# Fitting a nanobody to a Pseudomonas DUF2750 protein

The surface this nanobody covers is a mostly helical patch on a DUF2750 domain-containing protein from Pseudomonas. It offers an exposed tryptophan, a methionine and a few aliphatic side chains, with acidic residues at the edges. Every structure and outcome here is a computed prediction, with no affinity measurement behind it.

Target sequence: MSRDDRLDYFLHKVSDFEEVWGLHDNGWATSGFADGEAVPFWPEAALAMSCATAEWSGYEARSIPLGDFLVKWLPGMQADRRVCQVFPVPQCQGLVMTADDLARALWQVMD

Starting nanobody: EVQLVESGGGLVQAGGSLRLSCVASGITFDTSPMAWYRQPPGNERDWVATITNRKKLYADSVKGRFTVSRDNAKNTLYLQMNSLEPEDTATYYCWDYKRKIWGQGTLVTVSS

In silico complex, binder last:
Amino acid sequence: MSRDDRLDYFLHKVSDFEEVWGLHDNGWATSGFADGEAVPFWPEAALAMSCATAEWSGYEARSIPLGDFLVKWLPGMQADRRVCQVFPVPQCQGLVMTADDLARALWQVMD
Amino acid sequence: EVQLVESGGGLVQAGGSLRLSCVASGITFDTSPMAWYRQPPGNERDWVATITNRKKLYADSVKGRFTVSRDNAKNTLYLQMNSLEPEDTATYYCWDYKRKIWGQGTLVTVSS
């Protein structure tokens, strides 16, 4: 499944089920990205858990309501210049998107 | 020049209902996600509800009590508020996500 296929799957699954998944252990998982941070997000708990390895060993999948994601998370991340890593898999990083671009994509699917 | 104007606020007893309106001038709602926010006295602005063409989303604190709707022919966004509680006391604002504009707000006071 290509990054574009994973992005499409993410957008529709998140829109239909109204939740986004991250990894959490006394804080949300992040990773380095060029000169900043990326926050990984998944469309399903099991997919997030498949990436709970190495530095994220011991993290648990935790859902974020889509409403909170759109109105609190993405605007906050954009203001902090943190990017989104959409649907990583164990052997391939997810698509890196600005928070504004991810928000726009989600709004478009729900239109 | 685009403006959003809220109305319908006022004083209401706990358990009561109000319907808020947000009228847009100079724009058409038909493709823009719209939202209601509220600012309780002395607090930050909190998200209440969002409407898109396909979805309505609600904060947990208002689910089952509030309903967002819109009438694109009238460029009007609505918030129906039922089973009001004193903690719903706030100034309510509408927000246009595409244009990033706020309305002026309408005050809702819920007395016990």
């Amino acid at each position: 499944m290509s990054r574009d296929d994973r992005l499409d799957y993410f957008l529709h699954k998140v829109s239909d089920f109204e939740e986004v998944w991250g990894l959490h252990d006394n804080g949300w998982a992040t990773s380095g990205f060029a000169d900043g941070e990326a926050v990984p997000f998944w469309p399903e708990a099991a997919l997030a858990m498949s990436c709970a390895t190495a530095e994220w060993s011991g993290y648990e999948a935790r859902s974020i309501p889509l409403g909170d994601f759109l109105v609190k998370w993405l605007p906050g991340m954009q203001a902090d210049r943190r990017v989104c890593q959409v649907f990583p898999v164990p052997q391939c990083q997810g698509l890196v998107m600005t928070a504004d671009d991810l928000a726009r994509a989600l709004w478009q699917v729900m239109d | 020049e685009v403006q959003l104007v809220e109305s319908g606020g006022g004083l209401v007893q706990a358990g009561g209902s109000l319907r808020l309106s947000c009228v847009a001038s100079g724009i058409t709602f038909d493709t823009s996600p719209m939202a209601w926010y509220r600012q309780p006295p002395g607090n930050e602005r909190d998200w209440v509800a969002t409407i898109t063409n396909r979805k309505k989303l609600y904060a947990d604190s208002v689910k089952g009590r509030f309903t967002v709707s819109r009438d694109n022919a009238k460029n009007t966004l609505y918030l129906q508020m039922n089973s009001l509680e004193p903690e719903d006391t706030a100034t309510y604002y509408c927000w246009d996500y595409k244009r990033k504009i706020w309305g002026q707000g309408t005050l809702v006071t819920v007395s016990s």

Numbering is sequential along each chain, with no antibody scheme applied. At the start, the nanobody's P33, T50, T52 and Y97 gather around the target's W107, while framework residue W47 lies against the target's G67 and V71. The rest of the contacts come from CDR2, which reaches from the target's E18 to its D111. Each design is compared with its parent, the best design so far, and every mutation is in the nanobody.

1. P33A scores below the parent. The CDR1 proline rests against the target's W107, and with alanine there is no reliable model of the complex. Proline rings stack well on aromatics and stiffen loops, so either property may be missed.

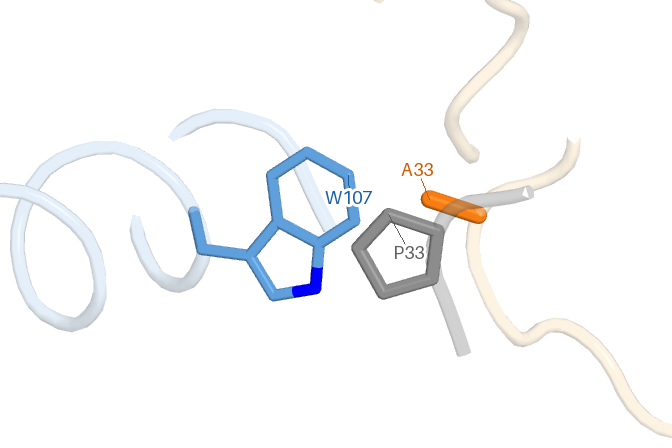
P33A beside the target's W107, with the old side chain in gray, the new one in orange and target residues in blue. Here and below, any dashes link polar atoms that lie close in one sampled model; a bond that most other predictions lack is treated as absent in the text.

2. L57E is a large predicted loss. This CDR2 leucine touches the target's E18 and L66, whereas the glutamate variant finds no dependable pose. A negative charge would plausibly be unwelcome between another acid and a hydrophobic side chain.

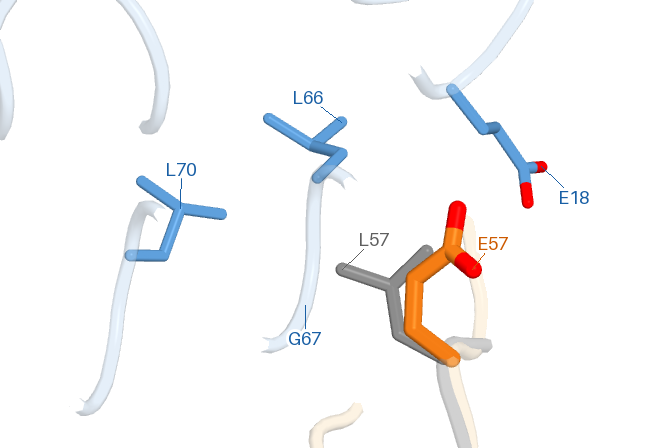
L57E laid onto the parent's pose, with the target's E18, L66, G67 and L70.

3. L57T also scores far below the parent, and its placement is uncertain. Threonine adds no charge, but it is shorter and more polar than leucine and probably covers the target's L66 less well.

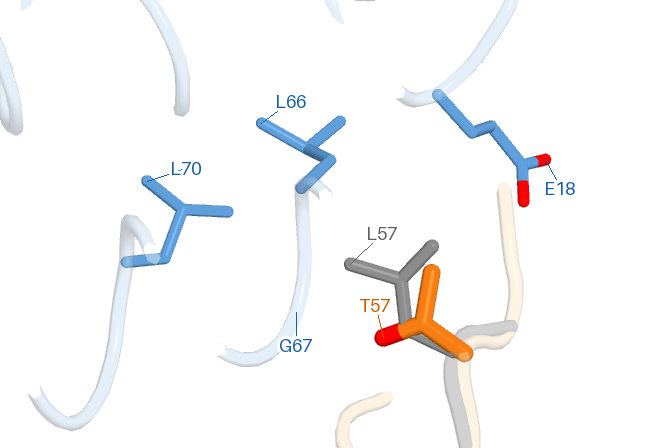
L57T overlaid on the parent's pose near the target's E18, L66, G67 and L70.

4. T50R brings a large predicted loss. The CDR2 threonine sits against the target's W107, and no convincing complex emerges with arginine. Although arginine can stack on tryptophan, it may simply be too big for this spot.

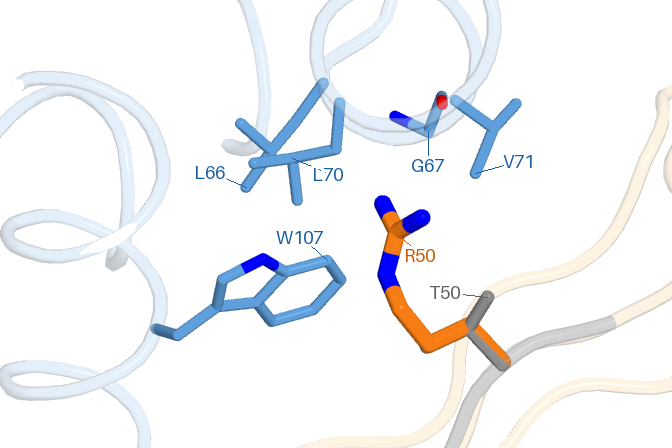
T50R placed on the parent's pose among the target's L66, G67, L70, V71 and W107.

5. N53S lands far below the parent. The CDR2 asparagine touches the target's D111 and forms a hydrogen bond with it. Serine can donate such a bond too, but its shorter reach may explain why the variant has no trustworthy pose.

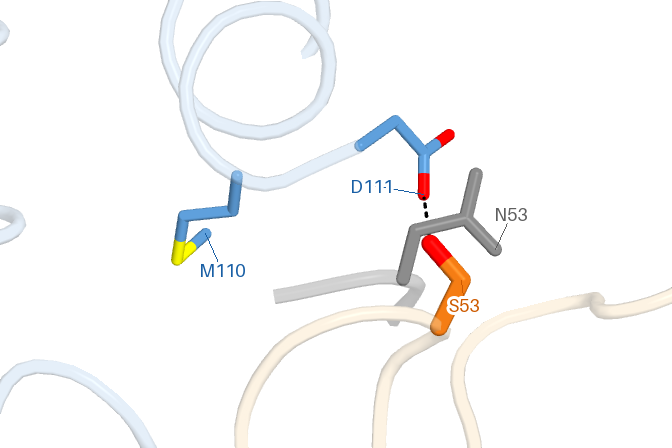
N53S next to the target's M110 and D111.

6. L57V is a large predicted loss, again without a reliable complex. Valine keeps the hydrophobic character but is one carbon shorter and branches closer to the backbone. Greasiness alone seems insufficient beside the target's E18 and L66.

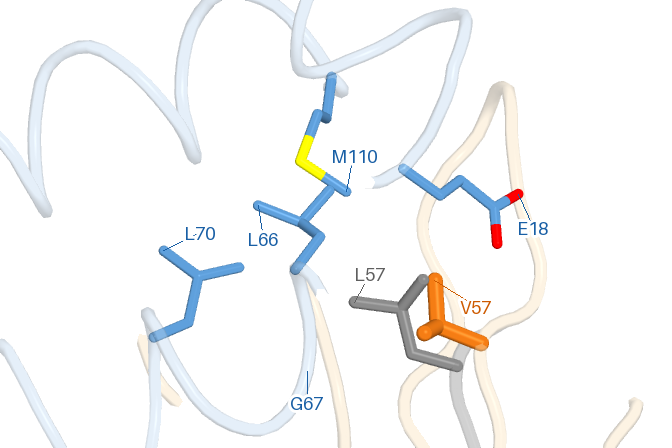
L57V with the target's E18, L66, G67, L70 and M110.

7. L57K scores far below the parent. Lysine could in principle pair with the target's E18, yet no clear binding mode is predicted. Any attraction apparently fails to make up for leucine's fit against the target's L66.

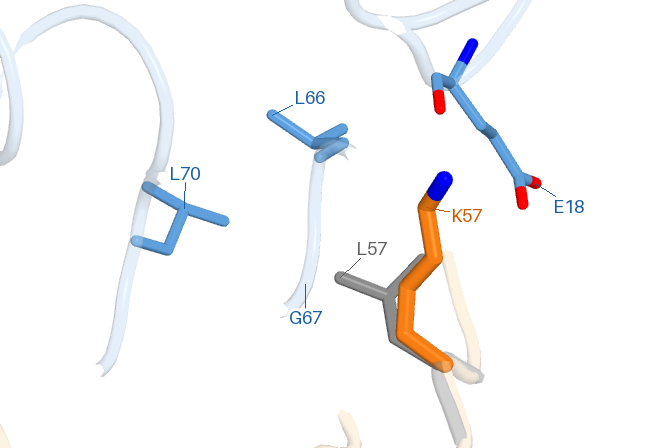
L57K superposed on the parent's pose, with the target's E18, L66, G67 and L70.

8. With L57F comes another large predicted loss. Phenylalanine offers more hydrophobic surface than leucine, but the pose is too uncertain to read contacts from. Since smaller, larger and charged replacements all fall short, shape probably matters here.

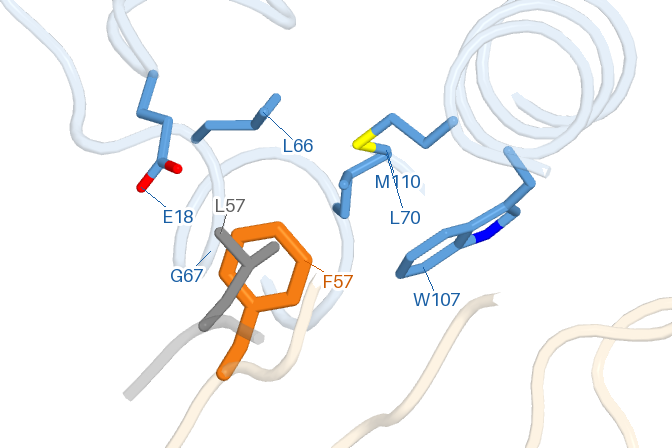
L57F near the target's E18, L66, G67, L70, W107 and M110.

9. R54M scores about level with the parent, so it is not kept. The CDR2 arginine touches the target's M110 and D111 and hydrogen bonds to the backbone of V109 and M110. Methionine retains only the D111 contact. Elsewhere, the nanobody's T50 and T52 lose contacts while its framework Y37 gains a hydrogen bond to the target's D68, so the changes may cancel.

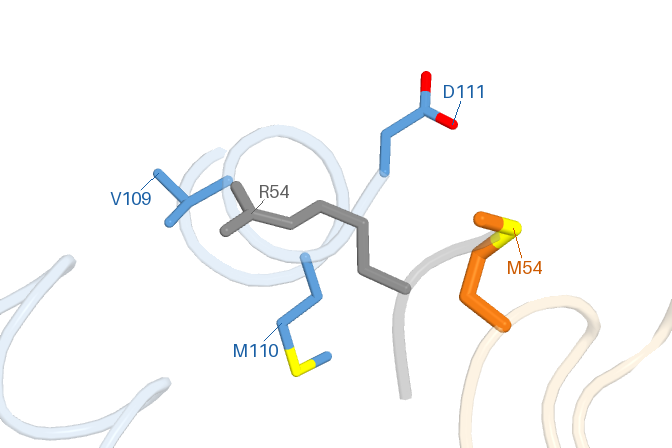
R54M alongside the target's V109, M110 and D111.

10. T52L is a large predicted gain and becomes the parent. In CDR2, threonine touches the target's W107 and M110 and hydrogen bonds to the M110 backbone, while leucine keeps only the packing against M110. The benefit seems to lie in the framework, where Y37 now bonds to the target's D68 and touches K72, and W47 trades the target's V71 for P65. R54M produces some of the same changes without a gain, so they are at most a partial explanation.

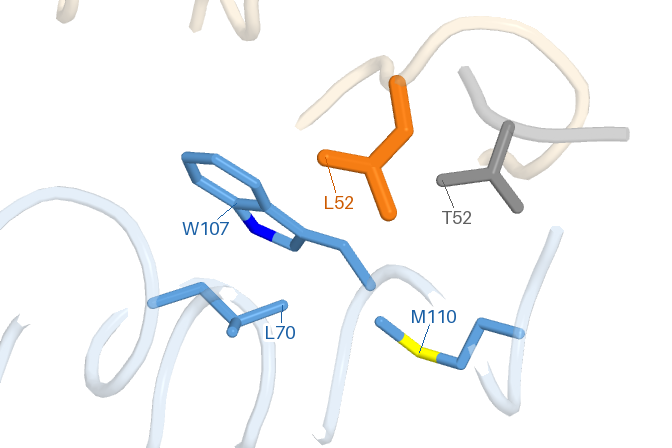
T52L with the target's L70, W107 and M110.

11. Y97S scores above the parent and is carried forward with L52. By this stage the CDR3 tyrosine lies against the target's V71 and P75. Serine gives up P75, keeps V71 and adds a hydrogen bond to that residue's backbone. A small polar group may let the loop settle more comfortably against the helix.

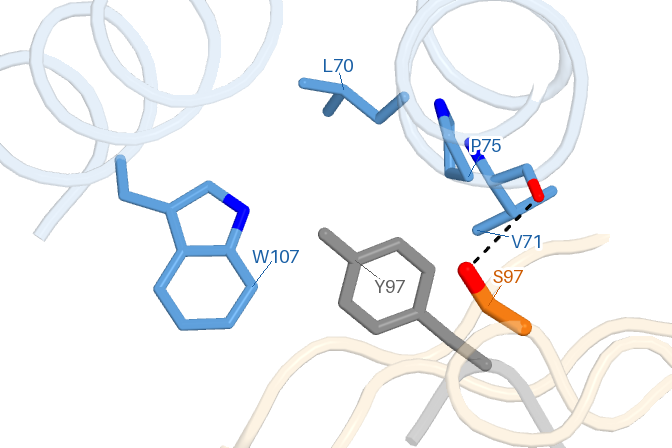
Y97S facing the target's L70, V71, P75 and W107.

12. S97D produces a large predicted loss. Aspartate still touches the target's V71, but the backbone hydrogen bond goes, as does the packing of the nanobody's Y37 against the target's D68. A carboxylate cannot donate a hydrogen bond as serine does, and its charge is probably costly beside a valine.

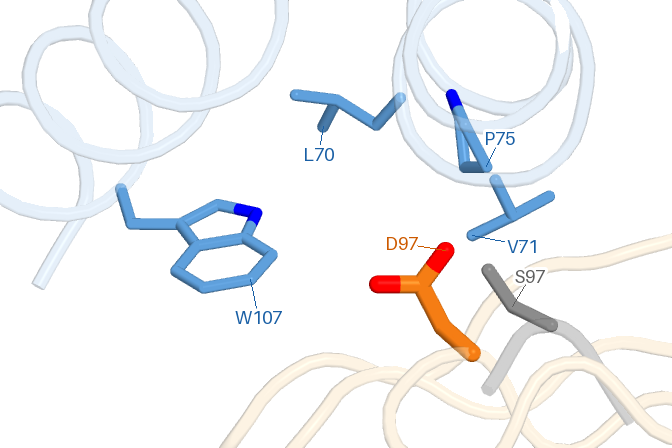
S97D beside the target's L70, V71, P75 and W107.

13. T50Y falls far below the parent. Threonine now touches the target's G67 and V71 and hydrogen bonds to the G67 backbone. Tyrosine loses G67 and reaches W107, and the pose shifts. New links form, including a salt bridge from the nanobody's D46 to the target's K72, but Y37 lets go of the target's D68. As with arginine, bulk is the likely problem.

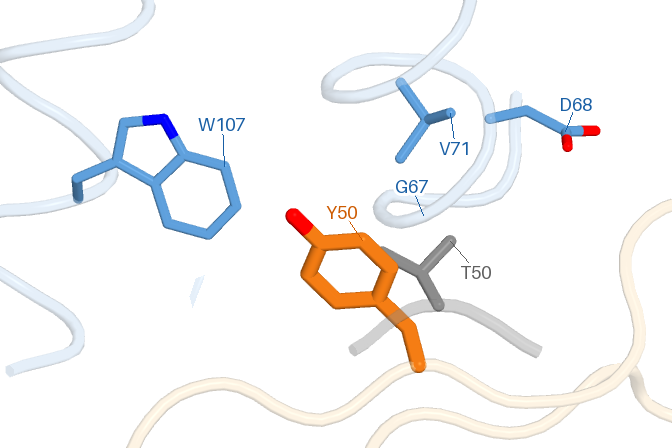
T50Y among the target's G67, D68, V71 and W107.

14. L57Y is a large predicted loss. In this parent, leucine contacts the target's E18, L66, G67 and M110, while the tyrosine variant cannot be placed with confidence. A rigid ring seems a poor match for the space leucine fills.

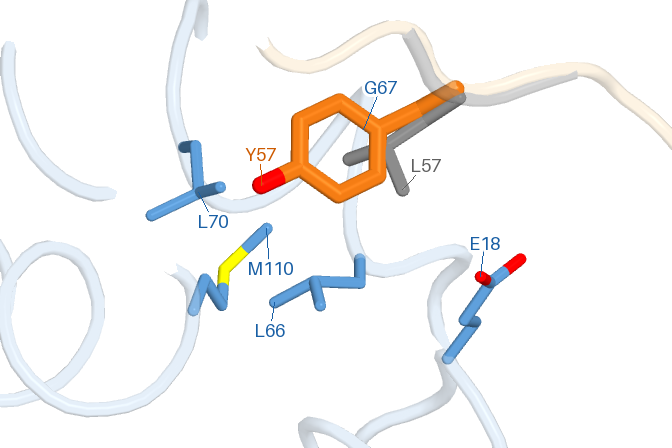
L57Y laid onto the parent's pose, with the target's E18, L66, G67, L70 and M110.

15. P33D leaves the prediction about unchanged, and proline stays. Aspartate preserves the contact with the target's W107, though a few others disappear, including the hydrogen bond from the nanobody's S97. Proline is evidently not essential in this parent. The contacts do not say why alanine fares worse, and the two mutations are made in different parents.

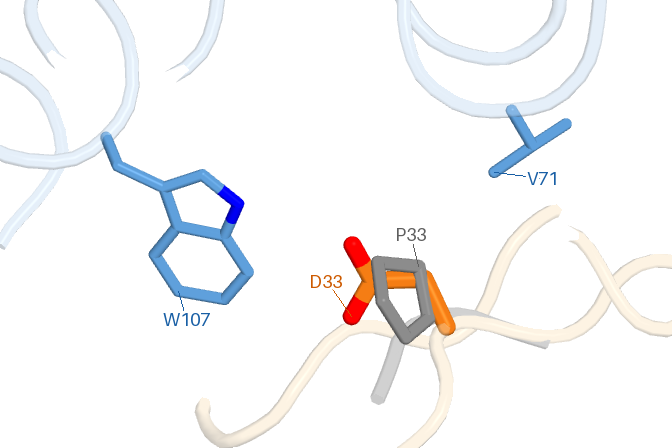
P33D near the target's V71 and W107.

16. L52N gives a predicted gain and becomes the parent, with S97 retained. Leucine has by now moved onto the target's W107, and asparagine touches the same residue. The nanobody's R54 gains a salt bridge to the target's D111, while its L57 loses M110, K100 loses P75 and S97 loses its hydrogen bond. The bridge may outweigh those losses. Leucine and asparagine both branch farther out than threonine, which hints that shape counts for more than hydrophobicity here.

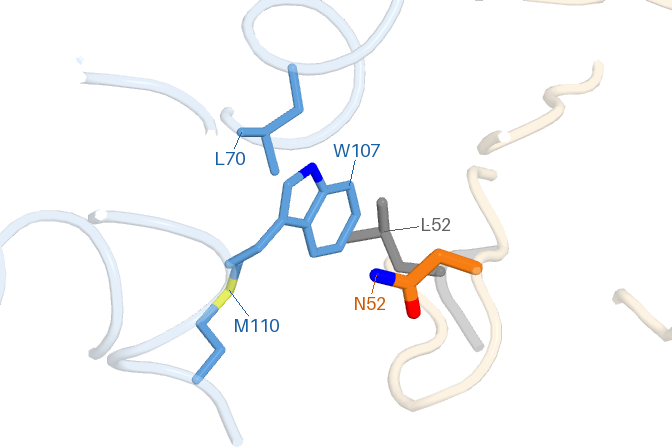
L52N with the target's L70, W107 and M110.

17. L57F, tried in this newer parent, scores far below it. Phenylalanine keeps leucine's contacts with the target's E18, L66 and G67 and adds L70, W107 and M110. However, the pose shifts, and the nanobody's Y37 loses its hold on the target's D68 and V71. The ring appears to win its extra contacts at the framework's expense.

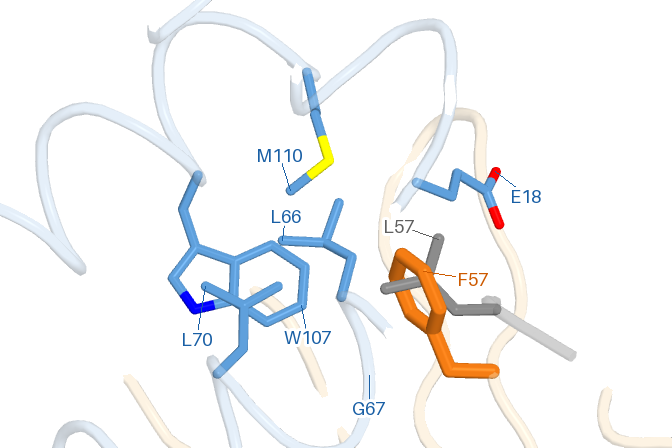
L57F among the target's E18, L66, G67, L70, W107 and M110.

The best design overall is design 16, which is T52N/Y97S relative to the start. It scores far above the starting nanobody, and its interface is predicted with confidence.

Final nanobody: EVQLVESGGGLVQAGGSLRLSCVASGITFDTSPMAWYRQPPGNERDWVATINNRKKLYADSVKGRFTVSRDNAKNTLYLQMNSLEPEDTATYYCWDSKRKIWGQGTLVTVSS

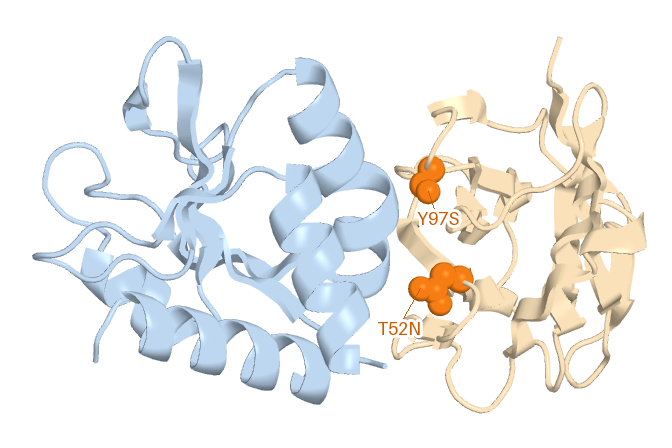
The whole final complex, with the target in pale blue, the nanobody in pale orange and the side chains that differ from the start as orange spheres.

The predictions favor a binder that lies along the target's P65 to K72 stretch while still covering W107. The nanobody's aromatic residues do much of this work: Y37 hydrogen bonds to the target's D68, W47 covers P65, G67 and D68, W95 bonds to the V71 backbone, and W102 touches K72. None of the four is mutated here, so the case for them rests on modelled contacts.

The clearest predicted preferences are for leucine at nanobody position 57, against the target's E18, L66 and G67, and for a compact threonine at 50, against G67 and V71. Small, neutral serine suits 97. Beside the target's W107, position 52 does best with asparagine, and 33 accepts proline or aspartate. At the edges, the nanobody's R54 and K63 pair with the target's D111 and E18, although methionine at 54 is tolerated in the starting design. N53 is worth keeping over serine, even though it has left the final interface.

The predictions argue against bulk at 50, negative charge at 97 and every replacement tried at 57. They also caution against adding contacts that shift the pose and pull the nanobody's Y37 away from the target's D68.